The target is a toxin from an uncultured Thermomicrobiales bacterium, possibly a single domain of it.

Target sequence: MPVRNRRLILLPEAGRDVQAALHFTRERWGARQRSKYRSLLYDAMRGLIAYPELGPARDDLFPGCRSLPTGQHTVYYRITDAEIVVVRVLHRHQDAGELIRP

Starting binder sequence: GIVIFDDDDGRESADEDPFAALLRALRKQFEALRDSIKDPDSEKGKAIKKLLKLLASASKNIKNRKDRDKSYKRIRAVIQKVYQ

All structures and outcomes here are computed, so each verdict on binding is a prediction, not a measurement.

The first design replaces D with G at position 6 and D with N at position 9, with no predicted effect on binding. Two negative charges leave a binder loop, but the binder has no reliable placement on the target before or after. The starting sequence remains the reference, the design to beat.

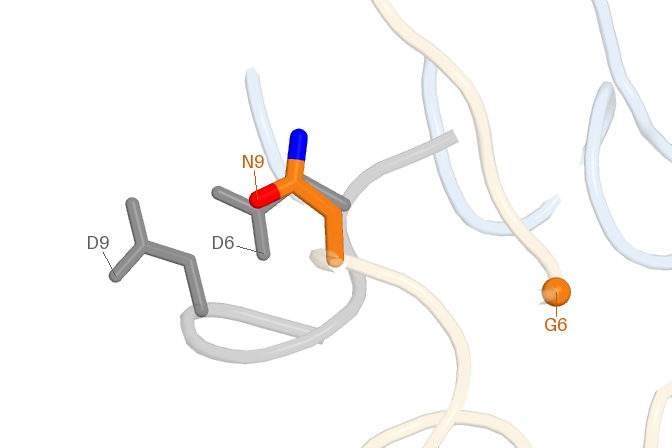
D to G at position 6 and D to N at position 9, with old side chains gray and new ones orange; target residues, blue in the close-ups, are too distant to appear here. In every panel, a dashed line is a polar contact in that particular model; the discussion ignores those that don't recur across predictions.

Judged against the reference, P to L at position 18 with I to V at position 79 confers greatly improved predicted binding. The binder now settles into place. L18, in its first helix, rests on target R46, I49 and A50, while V79, in its third helix, meets target L54. Leucine suits a helix better than proline and offers more nonpolar surface, which may help, although the two replacements cannot be separated. This design becomes the reference.

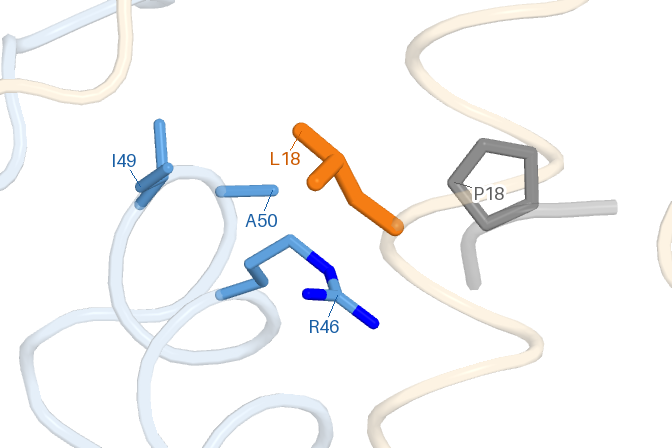
P to L at position 18, with target R46, I49 and A50.

Next to the reference, the variant with I to D at position 2 is predicted to bind worse. I2, in the binder's first strand, lies against target I9 and L10, which D2 only grazes. Binder V3 loses its backbone hydrogen bond to target L10, and binder Q80 its bond to target L54. The cost may come from this shifted fit more than from the aspartate itself. The replacement is dropped.

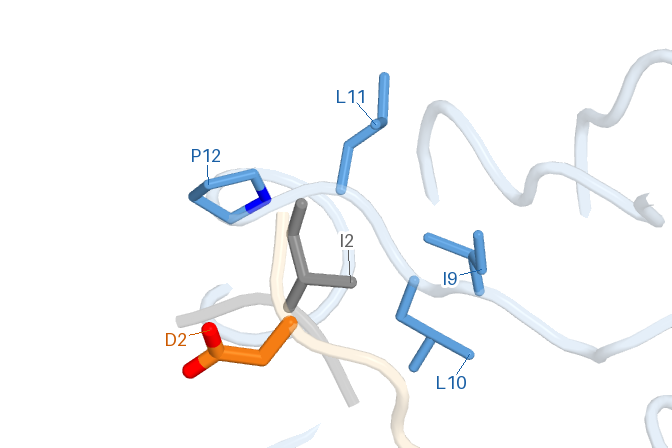
I to D at position 2, with target I9, L10, L11 and P12.

With L to M at position 22, modelled binding improves greatly. In the first helix, L22 touches target G47, Y51 and L54, and M22 keeps the latter two. Binder Q80 gains a hydrogen bond to the backbone of target E53, while binder R76 leaves target L54. Flexible, unbranched methionine may let the helices seat better, though the contacts alone hardly explain so large a gain. This design is the new reference.

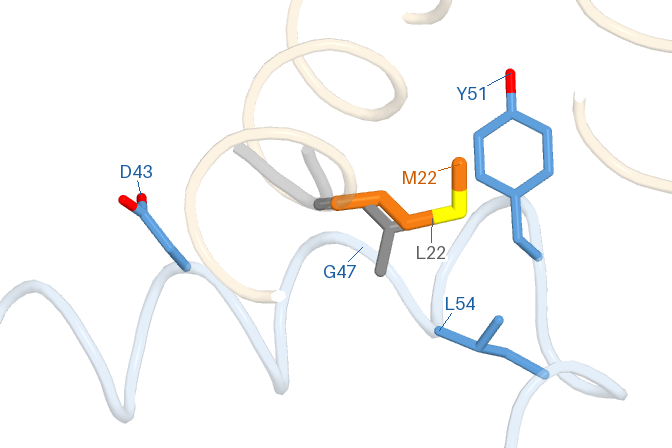
L to M at position 22, with target D43, G47, Y51 and L54.

Pairing I to N at position 2 with Y to I at position 72 is predicted to be strongly unfavorable. In the reference, binder I2 touches target L10, L11 and P12. Y72, in the third helix, lies against target Y51 and L54 and hydrogen-bonds to the backbone of target E53 and L54. Isoleucine has no hydroxyl for such bonds, but either replacement could explain why the variant has no dependable pose. Neither is kept.

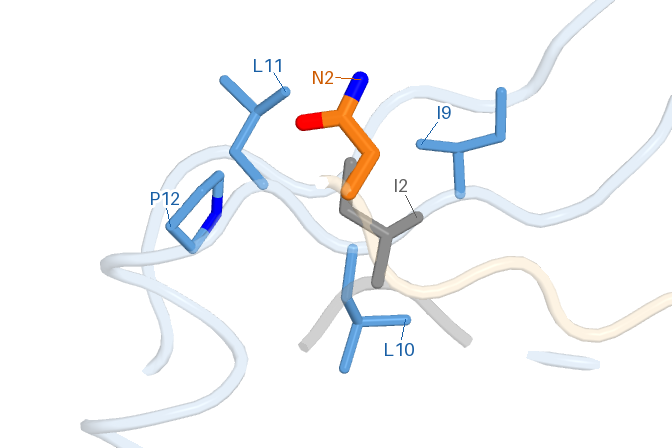
I to N at position 2, with target I9, L10, L11 and P12.

Compared with the reference, M to K at position 22 with L to I at position 26 confers greatly diminished predicted binding. Binder M22 and L26 both cover target L54, and the variant cannot be placed with confidence. A charge on this nonpolar patch is a plausible cause, as is isoleucine's branching close to the helix backbone. Both are discarded.

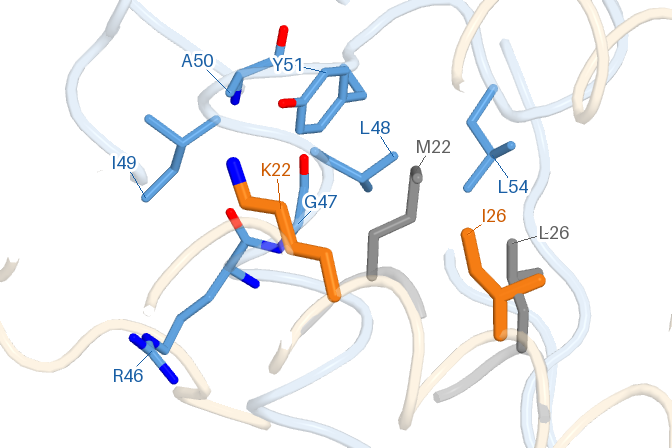
M to K at position 22 and L to I at position 26, laid onto the earlier pose beside target R46 through L54.

The variant with F to L at position 19 is expected to bind far worse than the reference. F19, in the first helix, leans on target Y51, and with leucine no reliable pose emerges. The broader aromatic ring probably supports this contact better. F19 stays.

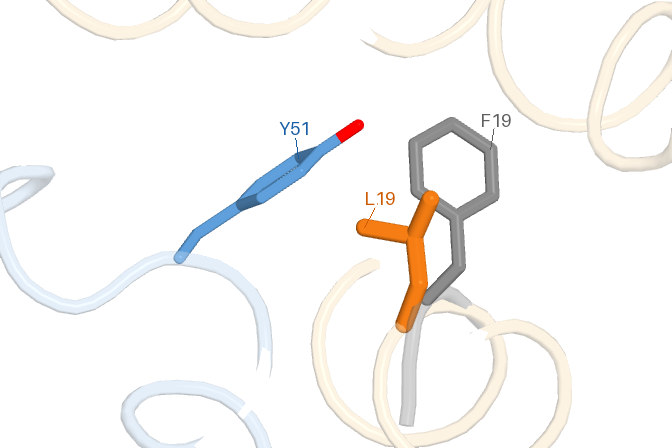
F to L at position 19, with target Y51.

For Q to N at position 80, predicted binding persists essentially unchanged. The shorter amide, in the third helix, still touches target P56 but loses the hydrogen bond to the backbone of target E53. Binder V79 also leaves target L54. Those contacts appear dispensable here, and the reference stands.

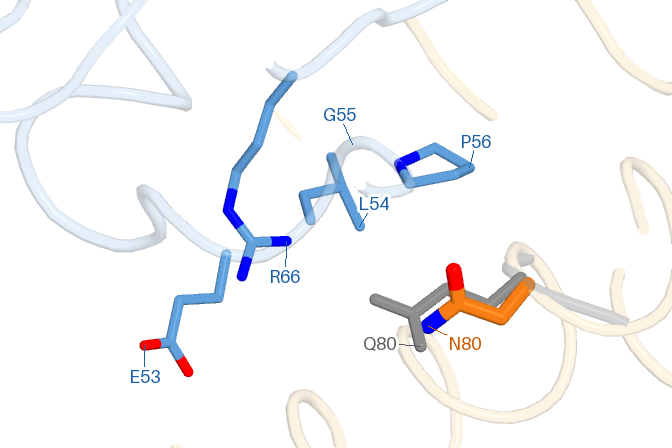
Q to N at position 80, with target E53, L54, G55 and P56.

Combining Q to T at position 29 with Q to H at position 80 is predicted to be favorable. T29, in the first helix, retains the hydrogen bond to the backbone of target G71 and extends its packing from target T70 to P69 and G71. H80 keeps the contacts with target E53 and P56 and adds a hydrogen bond to the backbone of target L54. Both side chains combine a compact shape with a polar group, which seems to suit exposed backbone. The pair is carried forward as the reference.

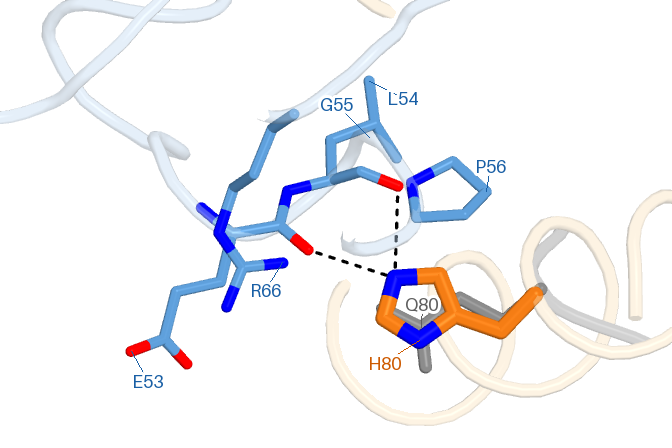
Q to H at position 80, with target E53, L54, G55 and P56.

Against this reference, F to W at position 5 confers no change in predicted binding. W5 preserves the strand's backbone hydrogen bond with target L8 and its packing on target R46 and I49. It also packs against target L8, while binder D6 loses target R7. Either ring appears to fit, and F5 is retained.

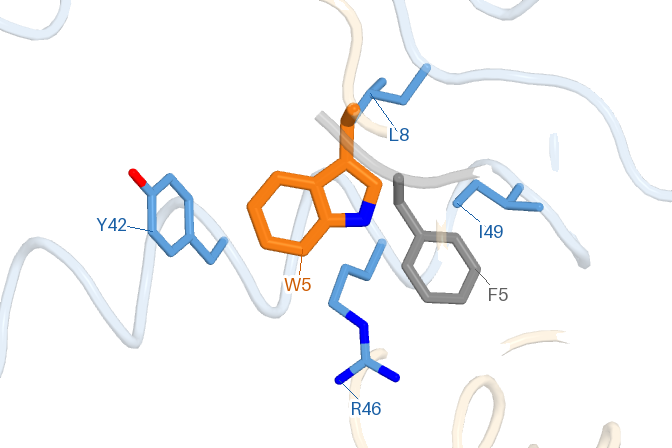
F to W at position 5, with target L8, Y42, R46 and I49.

Next to the reference, the design with M to Y at position 22 and L to Q at position 26 is modelled to bind worse. Y22 touches target L54 but no longer Y51. Q26 trades packing on target L54 for a hydrogen bond to the backbone of target P69, and binder R24 loses its salt bridge with target D43. New polar contacts apparently fail to repay these losses, so the pair is dropped.

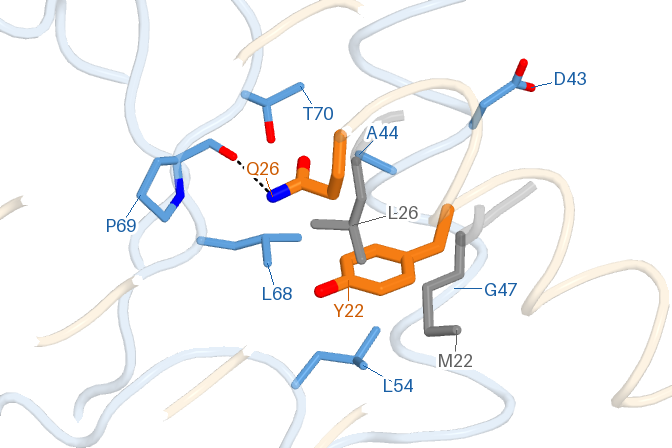
M to Y at position 22 and L to Q at position 26, with target G47, L54, L68 and P69.

With I to W at position 2, computed binding stays about the same. W2 lies on target L11 and P12, and the backbone hydrogen bond with target L10 passes from binder position 2 to V3. Binder I4 loses its bond with target L8. The strand seems able to slide without much cost. The reference is unchanged.

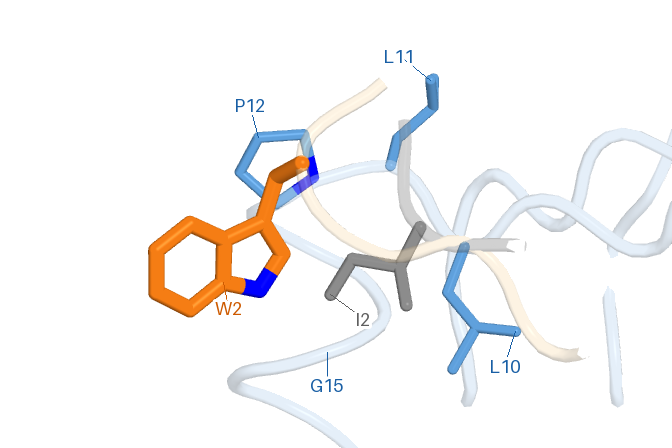
I to W at position 2, with target L10, L11, P12 and G15.

A to F at position 25 is predicted to be unfavorable. A25, in the first helix, sits against target D43 and A44. The ring also reaches target L68 and T70, but binder I4 loses target L10 and Y42, and binder D6 loses target R7. Bulk here may push the binder out of its fit elsewhere, so alanine stays.

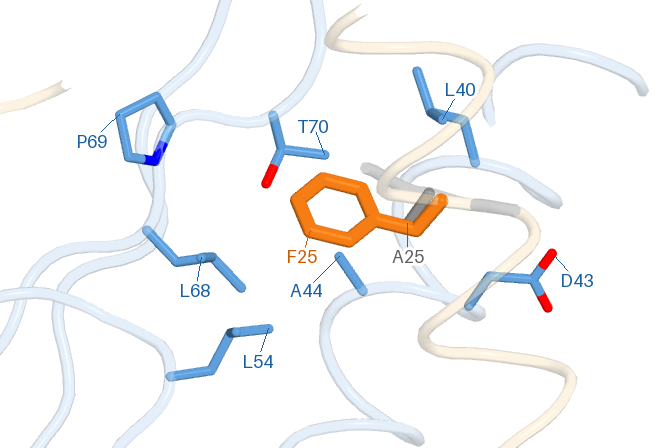
A to F at position 25, with target D43, A44, L68 and T70.

Judged against the reference, F to L at position 19 with Y to F at position 72 confers diminished predicted binding. Both new side chains touch target Y51, but F72 loses target L54 and, lacking a hydroxyl, the hydrogen bonds to the backbone of target E53 and L54. The binder's strand also loses backbone bonds. Since L19 alone fared badly earlier, the hydroxyl's share is uncertain. Neither replacement is kept.

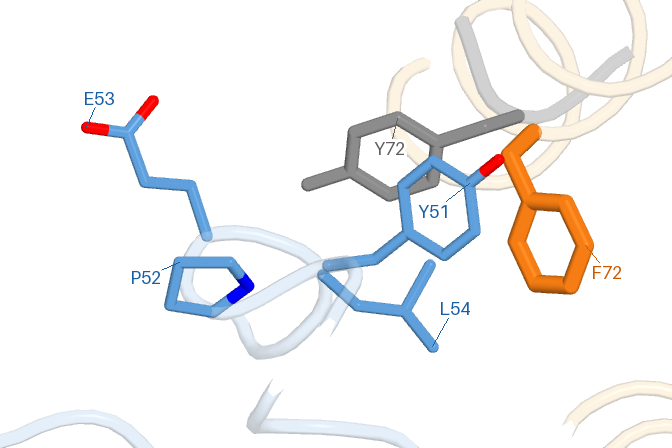
Y to F at position 72, with target Y51, P52, E53 and L54.

The variant with I to M at position 4 and H to L at position 80 is expected to bind worse than the reference. Binder I4 pairs with the backbone of target L8 and packs against target L8, L10 and Y42, whereas M4 makes no lasting contact. L80 still touches target P56, but its side chain cannot hydrogen-bond to target E53 and L54. Either loss could matter, and both replacements are dropped.

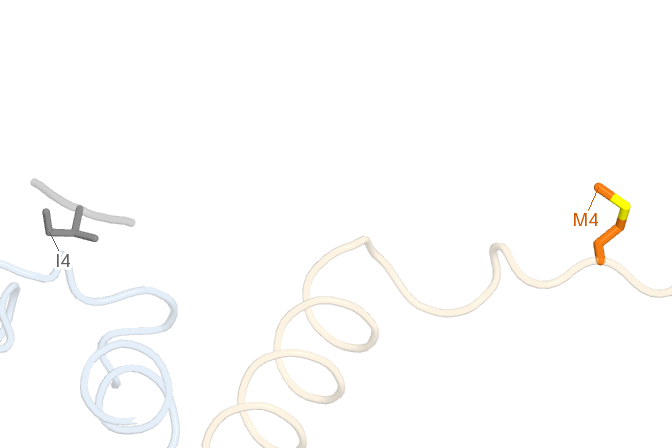
I to M at position 4, with no target residue near enough to be drawn.

For D to N at position 9 with Y to H at position 83, predicted binding holds level. Binder position 9 has no steady contact in either form. Near the end of the third helix, H83 exchanges target P69 for P56 and R58, while binder V79 leaves target P56. This looks like an even trade, and the reference stands.

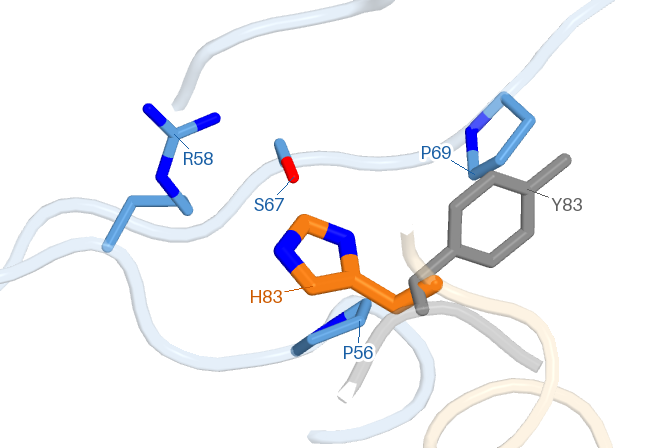
Y to H at position 83, with target P56, R58 and P69.

L to I at position 18 with L to F at position 26 is computed to be unfavorable. Where L18 rests on target R46, I49 and A50, I18 only brushes target R46 and G47. F26 keeps target L54 and adds L68, but binder R24 loses its salt bridge with target D43. Altered side-chain shapes may unseat the first helix, so both leucines stay.

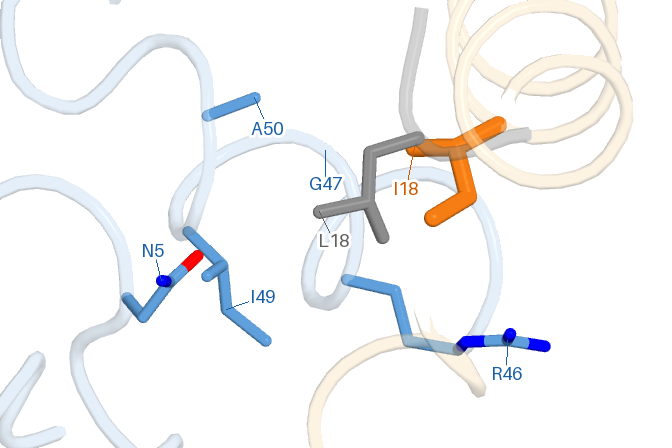
L to I at position 18, with target R46, G47, I49 and A50.

Relative to the reference, K to V at position 28 with R to Y at position 76 confers no change in predicted binding. V28, in the first helix, touches target L40 as lysine does. Y76, in the third, still meets target E53 but forfeits the salt bridge, and binder Y72 loses its bond to that residue's backbone. Neither positive charge seems essential, but the pair is not adopted.

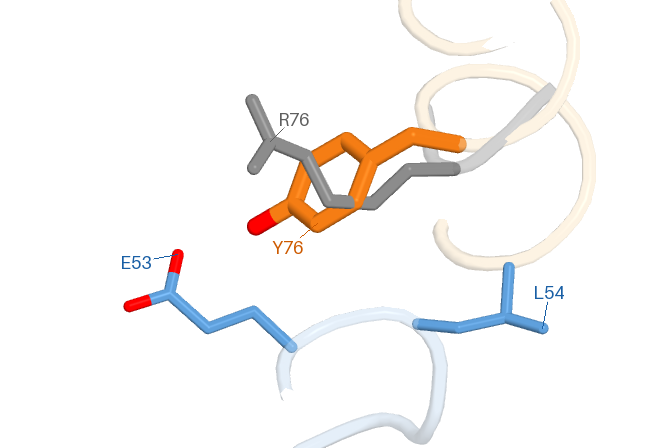
R to Y at position 76, with target E53 and L54.

Next to the reference, the design with I to D at position 2 and T to Q at position 29 is predicted to bind equally well. This time D2 keeps the backbone hydrogen bond with target L10, suggesting that aspartate is tolerable when the strand stays paired. Q29 loses packing on target P69 and G71 but still touches T70 and bonds to the G71 backbone. The reference is retained.

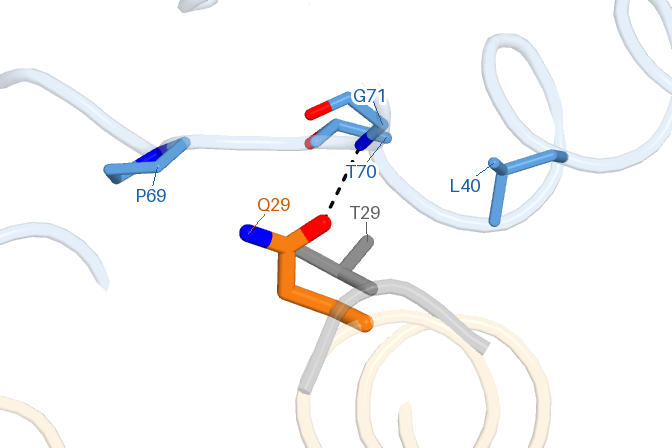
T to Q at position 29, with target L40, P69, T70 and G71.

The best design overall carries L18, M22, T29, V79 and H80. It has a confidently modelled interface and is predicted to bind far better than the start.

Final binder sequence: GIVIFDDDDGRESADEDLFAAMLRALRKTFEALRDSIKDPDSEKGKAIKKLLKLLASASKNIKNRKDRDKSYKRIRAVVHKVYQ

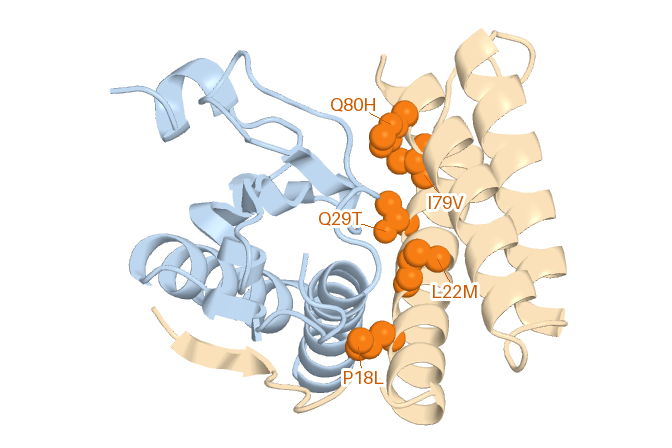
The final complex, with the target pale blue, the binder pale orange and the side chains that differ from the start as orange spheres.

For this target, the predictions favor a binder whose first helix presents well-fitted nonpolar side chains: L18 against target R46, I49 and A50, aromatic F19 against target Y51, flexible M22 across target Y51 and L54, L26 on target L54, and small A25 beside target D43 and A44. Of these, positions 19, 22 and 25 are tested singly, while the others are judged only in pairs.

The predictions also favor side chains that both pack and hydrogen-bond to exposed target backbone: binder Y72 and H80 at target E53 and L54, and threonine or glutamine at binder position 29 near target G71. Alongside the helices, a binder strand pairs with target L8 and L10, with I4 and an aromatic residue at position 5 supplying the packing. Binder positions 2, 9, 28, 76 and 83 appear more permissive, although position 2 depends on context.

The changes to avoid, on these predictions, are leucine at binder position 19 and bulk at position 25. Less certainly, because they come with other replacements, so are proline or isoleucine at position 18, charged or polar groups at positions 22 and 26, and side chains unable to hydrogen-bond at positions 72 and 80.